Student: The target is a bacterial DUF7000 domain-containing protein: MKTLNEQIESYTQQLRRGEIQIAYKGILAFMGKLRAAFIKKYPHYDVSNIYPGYLDMSYFSLSTKSLKDQGLKIAIVYLHEKGSFEGWLSARNRDIARNYKLVLNNLSDEINIFHDQDNQDAIMECILIDTPDFEDQAQLINVIDQRVEKFVAAIINH

The starting nanobody, numbered sequentially, is: QVQLVESGGGLVQAGGSLRLSCTASGRDFSRYSMAWFRQAPGKERDRVSAISASGRQTWYHDSVKGRFTISRDNAKNTVYLQMNSLKPEDTAVYYCAADKSRLIDFFDDYDYWGQGTQVTVSS

Predicted starting complex, target first:
């Protein structure tokens, strides 16, 4: 088992290379572009600020009128340890979450929709993209937008 | 299990300042997101601010942005709300709350609550 001093030394060595800082900054810059694209395309959505996280997840959220009326929202999440984007359906409170979990169980059988039992912040998750290509950011935005739109449609039309 | 005790409330003139404290007893304070809620007589309880478990991310209701600052000291198991430029509309019982939710911009169904501390802002 590594000591705290050994862990901090490894951390310092990785930061000295500069690659972590470039990657983290690049991921957050992309999320800024993604957020801006949602604001422009969906002027009636409530879109949150970006919450950068602490190397676990970075996210922003959006809520349509339909989702908001039901006490729901979508978080668009980058999971740093997975290297992927997910959409999370989340409820304002646990009563709403419980009600929707029972209603939406059939959706868990659809492509790209699942639930991680350890994720208490989501009723269900959607894979937006497993292996994002940050070198083609316009296409990355387009794929994420299309998959978010399908996820929202599936939730509303259940 | 977490127990929360608020302090620092009182009577203050409009434009004045107060600092609320909330001390937690129990294990794993550093794993909890913390929030301040307020409830004026005859009104629903509203969330005014929240802070992530690490203290690095904060959320503010629009009515308090720029006037209130939430912070935490995990070594002391304490969360703070610095309230500046107080208005009569800020008069309420203020509650400290704790939850493990990571989505501090939306979730408002907290597991643990304090007893509340009265803040009264006179004109």
């Amino acid at each position: 088992m590594k000591t705290l001093n050994e862990q901090i030394e490894s951390y310092t060595q990785q930061l000295r290379r500069g690659e972590i800082q470039i990657a983290y900054k690049g991921i957050l810059a992309f999320m800024g572009k993604l957020r801006a694209a949602f604001i422009k395309k969906y002027p009636h959505y409530d879109v949150s600020n970006i919450y950068p996280g602490y190397l676990d997840m970075s996210y922003f959220s959006l809520s349509t009128k339909s989702l908001k009326d039901q006490g729901l929202k979508i978080a668009i999440v980058y999971l740093h340890e997975k290297g992927s984007f997910e959409g999370w359906l989340s409820a304002r409170n646990r009563d709403i979450a419980r009600n929707y979990k029972l209603v939406l169980n059939n959706l868990s059988d659809e492509i790209n929709i699942f639930h991680d039992q350890d994720n208490q912040d989501a009723i269900m998750e959607c894979i937006l993209i497993d292996t994002p290509d940050f070198e083609d950011q316009a296409q990355l935005i387009n794929v994420i937008d299309q998959r978010v739109e399908k996820f929202v449609a599936a939730i509303i039309n259940h | 299990q977490v127990q929360l005790v608020e302090s620092g409330g009182g009577l203050v003139q409009a434009g004045g300042s107060l600092r609320l404290s909330c001390t937690a007893s129990g294990r794993d304070f550093s794993r909890y997101s913390m929030a301040w809620f307020r409830q004026a007589p005859g009104k629903e309880r509203d969330r005014v601010s929240a802070i992530s478990a690490s203290g690095r991310q904060t959320w503010y209701h629009d009515s308090v942005k720029g006037r209130f600052t939430i912070s935490r000291d995990n070594a002391k198991n304490t969360v703070y709300l610095q309230m500046n430029s107080l208005k009569p509309e800020d008069t309420a019982v203020y509650y400290c709350a704790a939850d493990k939710s990571r989505l501090i911009d939306f979730f408002d169904d907290y597991d643990y609550w304090g007893q509340g501390t009265q803040v009264t802002v006179s004109s």

Tutor: The structures are computed, and each outcome is a prediction drawn from their interfaces rather than a measurement.

Student: What happens in the first step, with p.Phe107Asp and p.Asp108Gln in the binder's CDR3?

Tutor: Predicted affinity is lower, so the starting sequence remains the working design. Phe107 lies along target Arg92, Asn93 and Arg94, while Asp108 pairs backbones with Arg92. The variant has no reliable pose, so its contacts are unknown.

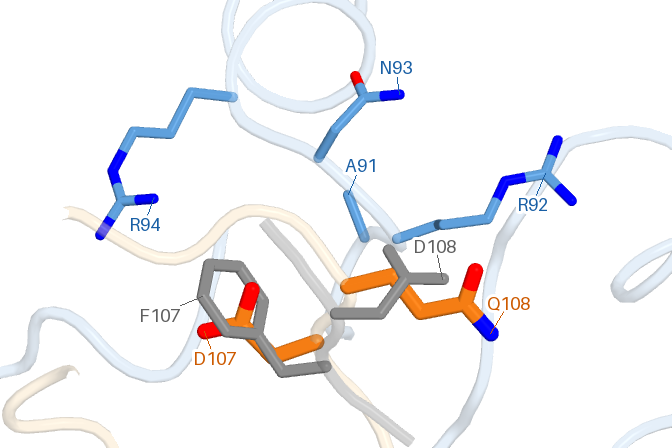
p.Phe107Asp and p.Asp108Gln beside target Arg92 to Arg94, with old side chains gray, new ones orange and target residues blue. These views use one predicted model apiece and draw its polar contacts as dashes; the text goes by what most predictions agree on, which may be fewer bonds.

Student: What about p.Leu103Tyr with p.Phe106Tyr, also in CDR3?

Tutor: Predicted affinity is far lower. Leu103 rests against target Tyr59 and Asp121, and Phe106 against target Gly71 to Lys73, Ala91 and Arg92. Larger, more polar side chains may fit poorly, but the variant cannot be placed with confidence.

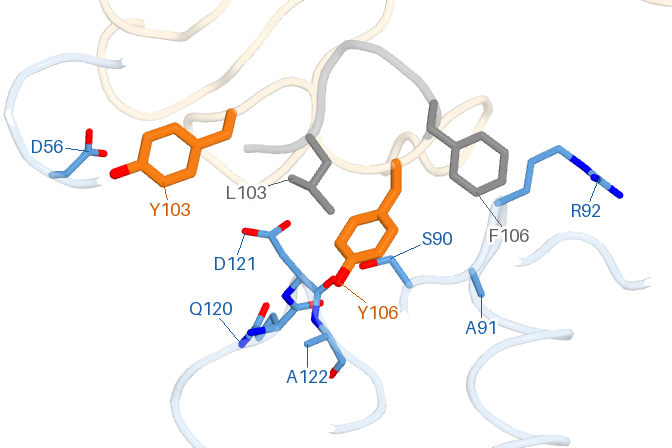
p.Leu103Tyr and p.Phe106Tyr, overlaid on the earlier pose, with target Ser90 to Arg92 and Asp121.

Student: And p.Phe106Glu with p.Phe107Leu?

Tutor: This pair gives lower predicted affinity. Both rings adjoining target Arg92 disappear, and one becomes a charged group that is costly to bury. That is a plausible cause, though the pose is too uncertain to confirm it.

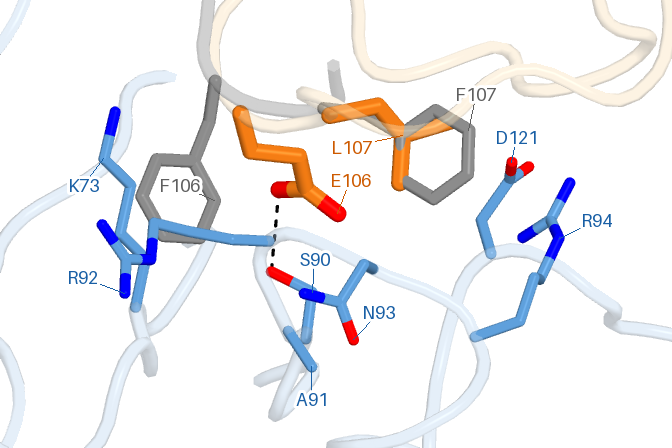
p.Phe106Glu and p.Phe107Leu with target Lys73 and Arg92 to Arg94.

Student: How do p.Asp105Gly and p.Asp111Ala fare in CDR3?

Tutor: Predicted affinity ends up much lower. Asp105 forms a salt bridge with target Lys73 and hydrogen-bonds to target Tyr59 and Ser61, while Asp111 pairs with target Arg94. No dependable pose emerges, but neither replacement can supply that negative charge.

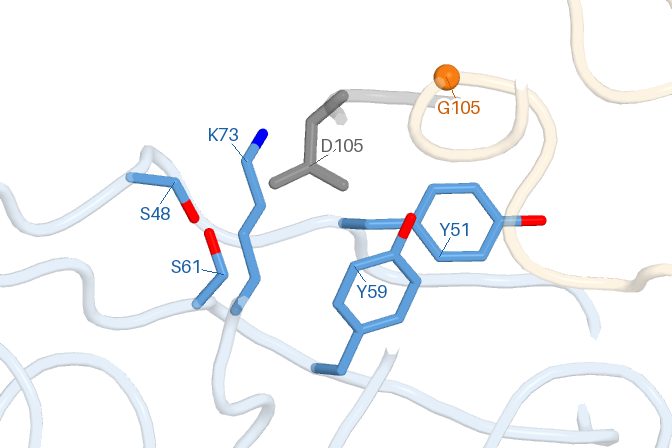
p.Asp105Gly with target Tyr51, Tyr59, Ser61 and Lys73.

Student: Over in CDR2, what do p.Arg56Ser and p.Gln57Gly do?

Tutor: Predicted affinity is much higher, and this becomes the working design. Arg56 leans on target Tyr54, while Gln57 meets target Tyr51 and hydrogen-bonds to the backbone of target Gly53. Afterwards Ser56 bonds to that backbone, and Gly57 only grazes Tyr51. Smaller residues may let the two loops settle together.

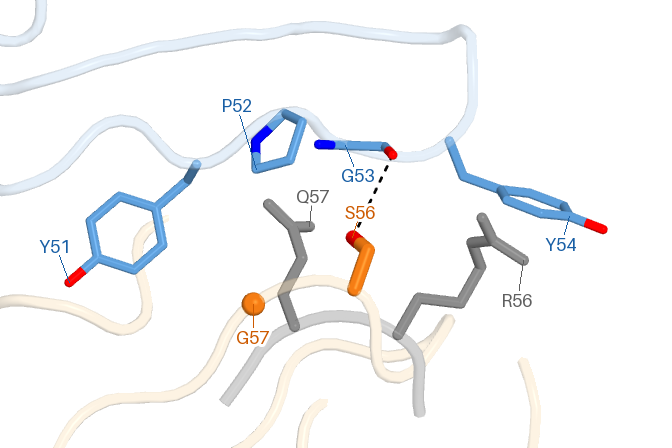
p.Arg56Ser and p.Gln57Gly beside target Tyr51 to Tyr54.

Student: Back in CDR3, what comes of p.Asp99Gln with p.Phe106Tyr?

Tutor: The result is far lower predicted affinity. Gln99 gives up the salt bridge to target Arg94. Tyr106 keeps the ring's contacts and adds hydrogen bonds to the backbone of target Gly71 and Leu72. The lost charge pair may outweigh these, although tyrosine could carry its own cost.

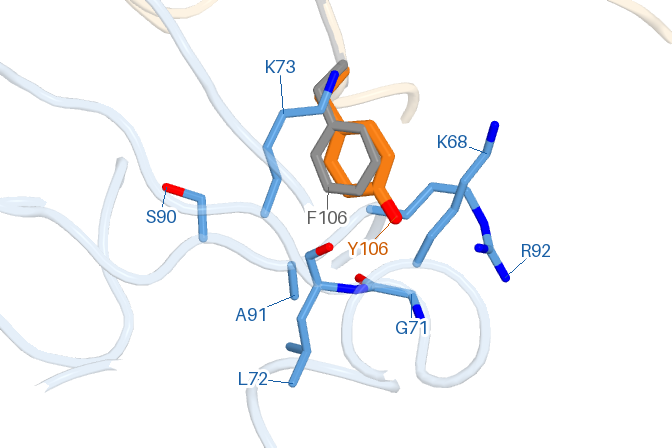
p.Phe106Tyr with target Gly71 to Lys73 and Arg92.

Student: Suppose the step is p.Asp105Glu with p.Asp108Tyr?

Tutor: Predicted affinity is considerably lower. Glu105 keeps the same partners as aspartate. Tyr108 retains the backbone bond to target Arg92 but no longer nestles against it. Losing an acid beside that arginine could matter, as could strain from the longer glutamate.

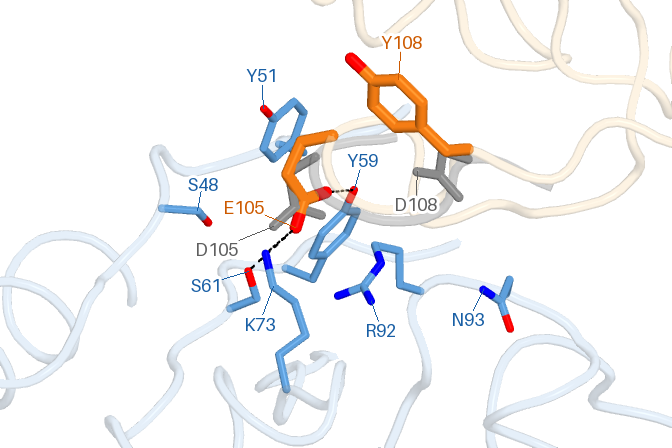
p.Asp105Glu and p.Asp108Tyr with target Tyr59, Ser61, Lys73 and Arg92.

Student: What about p.Ser56Ala and p.Asp108Asn?

Tutor: Together they leave predicted affinity lower. Ala56 lacks the hydroxyl that bonds to target Gly53. Asn108 preserves the contacts with target Arg92 but is neutral, so either the missing bond or weaker charge attraction may be responsible.

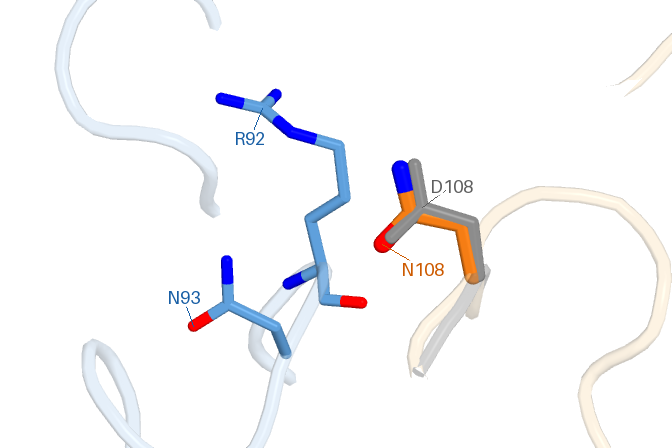
p.Asp108Asn beside target Arg92 and Asn93.

Student: And p.Gly57Met with p.Arg102Tyr?

Tutor: Predicted affinity is sharply lower, with no trustworthy pose. Arg102 in CDR3 lies against target Met57 and Trp88, hydrogen-bonds to target Asn119 and forms a salt bridge with target Asp121. Tyrosine cannot provide that charge, and methionine adds bulk near target Tyr51.

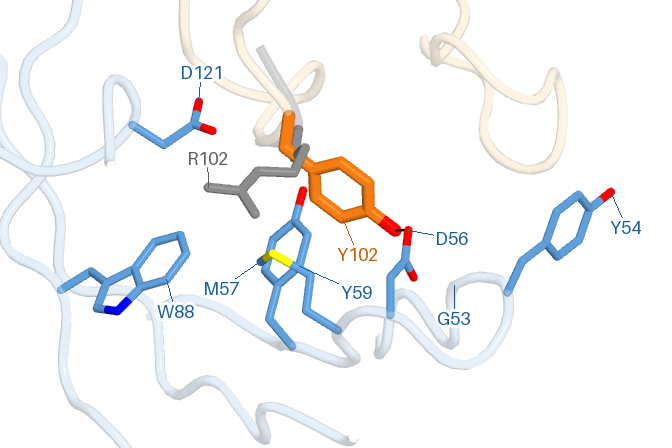
p.Arg102Tyr with target Met57, Trp88 and Asp121.

Student: How does p.Ser54Asp in CDR2 go with p.Phe106Trp?

Tutor: Predicted affinity is about unchanged, and the working design stays. Asp54 touches target Tyr54 as serine does, but sits near the like-charged target Asp56. Trp106 reaches target Lys68 and leaves Ala91. The site seems to accommodate a larger ring, though opposing effects could cancel.

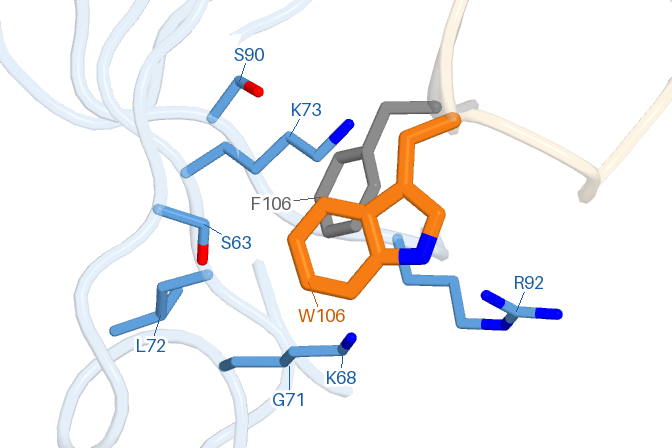
p.Phe106Trp with target Lys68, Gly71 to Lys73 and Arg92.

Student: What follows from p.Gly57Gln and p.Leu103Met?

Tutor: Much lower predicted affinity. Gln57 regains contact with target Tyr51, and Met103 extends to target Ala75 and Trp88. However, binder Arg102 loses Trp88, and binder Ile104 loses both Tyr51 and its backbone bond to target Tyr59. The longer side chains may be displacing their neighbours.

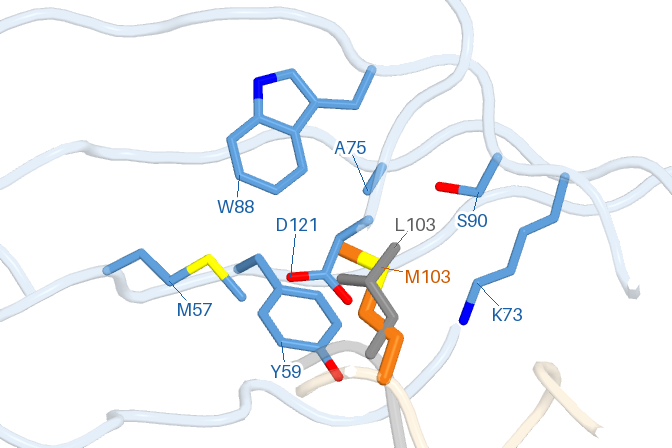
p.Leu103Met with target Tyr59, Ala75, Trp88 and Asp121.

Student: And p.Asp99Asn with p.Asp108Glu?

Tutor: Predicted affinity comes out far lower. Asn99 offers target Arg94 a hydrogen bond in place of a salt bridge, and binder Asp109 loses a backbone bond to that arginine. Glu108 gains a salt bridge with target Lys73, which apparently cannot compensate.

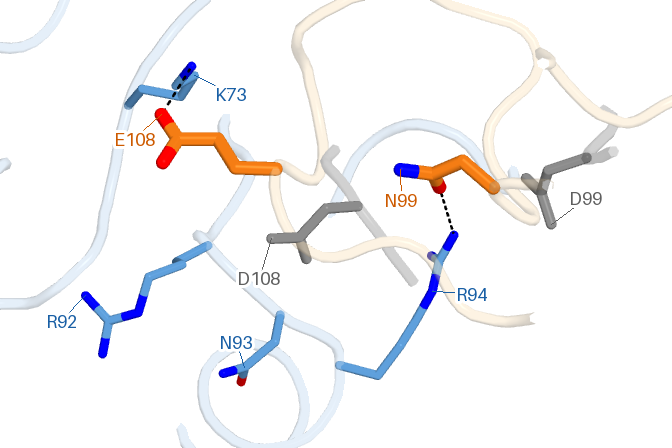
p.Asp99Asn and p.Asp108Glu with target Lys73 and Arg92 to Arg94.

Student: What do p.Ser101Arg and p.Ile104Val do in CDR3?

Tutor: Predicted affinity is higher, and both enter the working design. Arg101 trades serine's hydrogen bond to target Asp121 for contact along Gln120 and Asp121, despite the like charge of target Arg94 nearby. Val104 keeps isoleucine's contacts with target Tyr51 and Tyr59. Binder Leu103 and Asp105 gain backbone bonds to target Asp121 and Lys73 respectively, though Asp105 leaves Tyr59. The loop may be seated better.

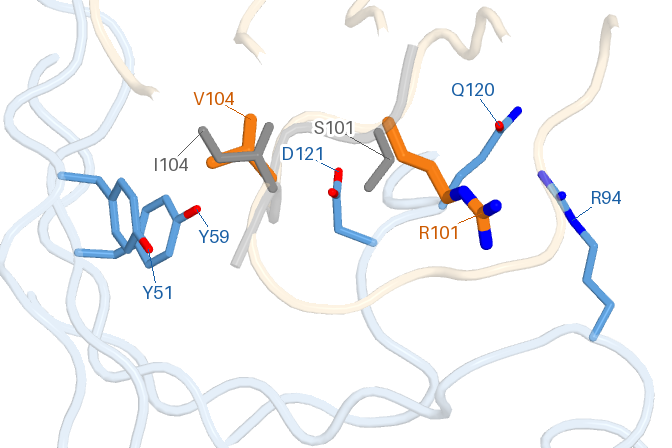
p.Ser101Arg and p.Ile104Val with target Tyr51, Tyr59, Arg94, Gln120 and Asp121.

Student: Then p.Arg101Asp with p.Arg102Asn?

Tutor: Predicted affinity is drastically lower. Both positive charges near target Asp121 go, and an acid arrives. Repulsion and the lost salt bridge are reasonable suspects, but there is no credible pose to check.

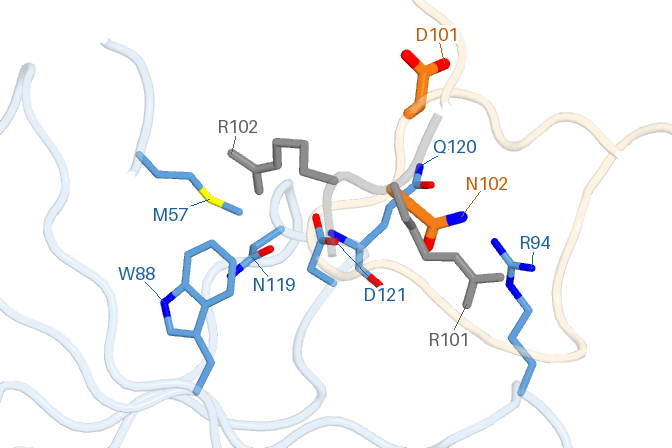
p.Arg101Asp and p.Arg102Asn, overlaid on the earlier pose, with target Trp88 and Asn119 to Asp121.

Student: How about p.Lys100Leu and p.Phe107Tyr?

Tutor: Predicted affinity holds roughly level, so neither is kept. Binder position 100 makes no lasting contact either way. Phe107 now lies by target Ser90 and Asp121, whereas Tyr107 touches target Arg92 and hydrogen-bonds to Asp121. Binder Asp105 loses hydrogen bonds to target Ser61 and Lys73, perhaps offsetting that gain.

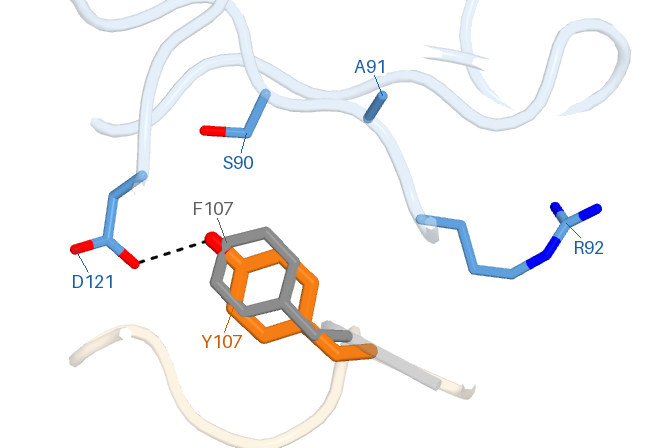
p.Phe107Tyr with target Ser90 to Arg92 and Asp121.

Student: And p.Arg101Ala with p.Val104Ile?

Tutor: That makes predicted affinity much lower. Ala101 loses target Gln120 and scarcely reaches Asp121, while Ile104 keeps valine's contacts. The backbone bonds gained by binder Leu103 and Asp105 vanish. This suggests that the long arginine matters, although the two substitutions are not separated.

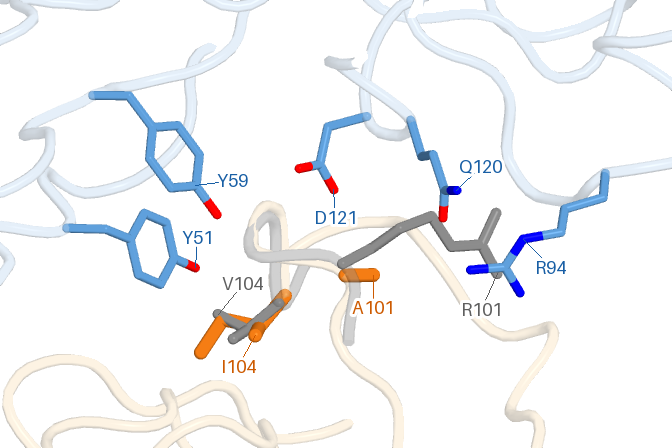
p.Arg101Ala and p.Val104Ile with target Tyr51, Tyr59, Gln120 and Asp121.

Student: What happens with p.Phe106Val and p.Phe107Tyr?

Tutor: Predicted affinity is higher, so the working design takes both. Val106 only brushes target Lys73 and Ser90 to Arg92, where the ring sits snugly. Tyr107 hydrogen-bonds to target Asp121, and binder Asp105 recovers its bond to target Tyr59. Since tyrosine brings no gain alongside Leu100 and Phe106, valine may give the loop room to benefit from it.

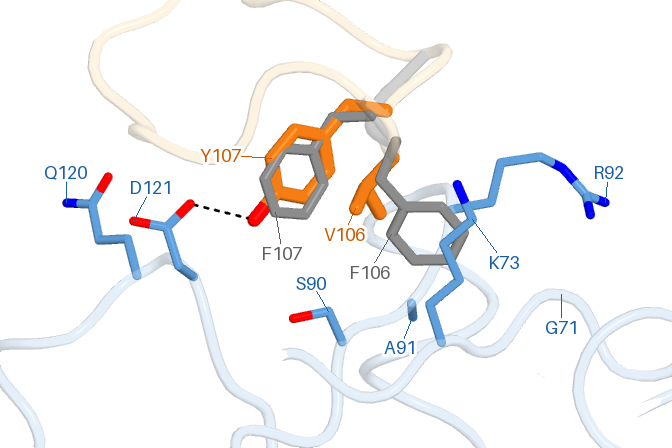
p.Phe106Val and p.Phe107Tyr with target Lys73, Ser90 to Arg92 and Asp121.

Student: And p.Leu103Ile with p.Tyr107Leu?

Tutor: Predicted affinity is far lower. Ile103 exchanges target Ala75 for Trp88, and Leu107 cannot hydrogen-bond to target Asp121. Binder Asp99 also loses its salt bridge to target Arg94, and Asp105 its bond to target Tyr59, suggesting that the disturbance spreads along the loop.

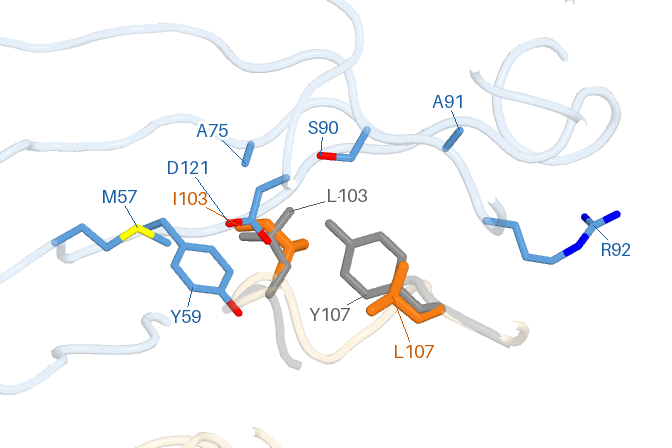
p.Leu103Ile and p.Tyr107Leu with target Tyr59, Ala75, Arg92 and Asp121.

Student: Which design is best overall?

Tutor: The one carrying p.Arg56Ser, p.Gln57Gly, p.Ser101Arg, p.Ile104Val, p.Phe106Val and p.Phe107Tyr. Its modelled interface is confident, and its predicted affinity is far higher than at the start.

Its sequence is: QVQLVESGGGLVQAGGSLRLSCTASGRDFSRYSMAWFRQAPGKERDRVSAISASGSGTWYHDSVKGRFTISRDNAKNTVYLQMNSLKPEDTAVYYCAADKRRLVDVYDDYDYWGQGTQVTVSS

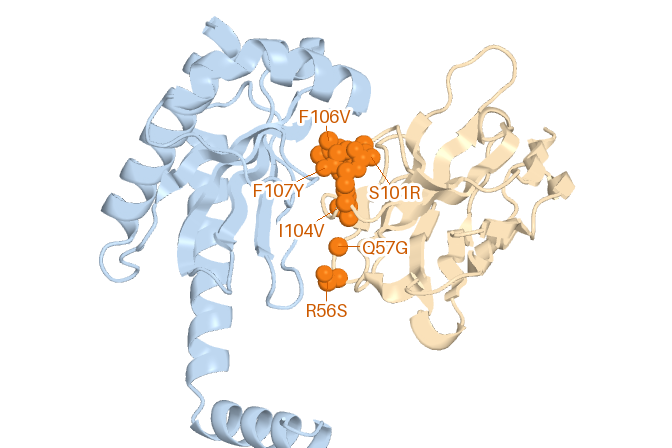
The final complex, with the target pale blue, the binder pale orange and side chains that differ from the start as orange spheres.

Student: So what does this target want from a binder?

Tutor: The predictions favor a CDR3 that matches the target's charges, though paired substitutions leave individual contributions uncertain. Binder Asp99, Asp109 and Asp111 gather around target Arg94, Asp108 meets Arg92, and Asp105 links Lys73, Tyr59 and Ser61. The target's loop from Asn119 to Asp121 is served by binder Arg101, Arg102 and the hydroxyl of Tyr107.

Modest hydrophobic side chains suit the rest: binder Leu103 against target Tyr59 and Ala75, Val104 against target Tyr51, and Val106 alongside Tyr107. In CDR2, small Ser56 and Gly57 are favored opposite target Tyr51 to Tyr54.

The predictions argue against neutralizing or lengthening the tested aspartates, removing either CDR3 arginine, reshaping Leu103 or adding bulk at binder position 57. They also warn against extra contacts that come at the expense of a neighbour's salt bridge or backbone bond.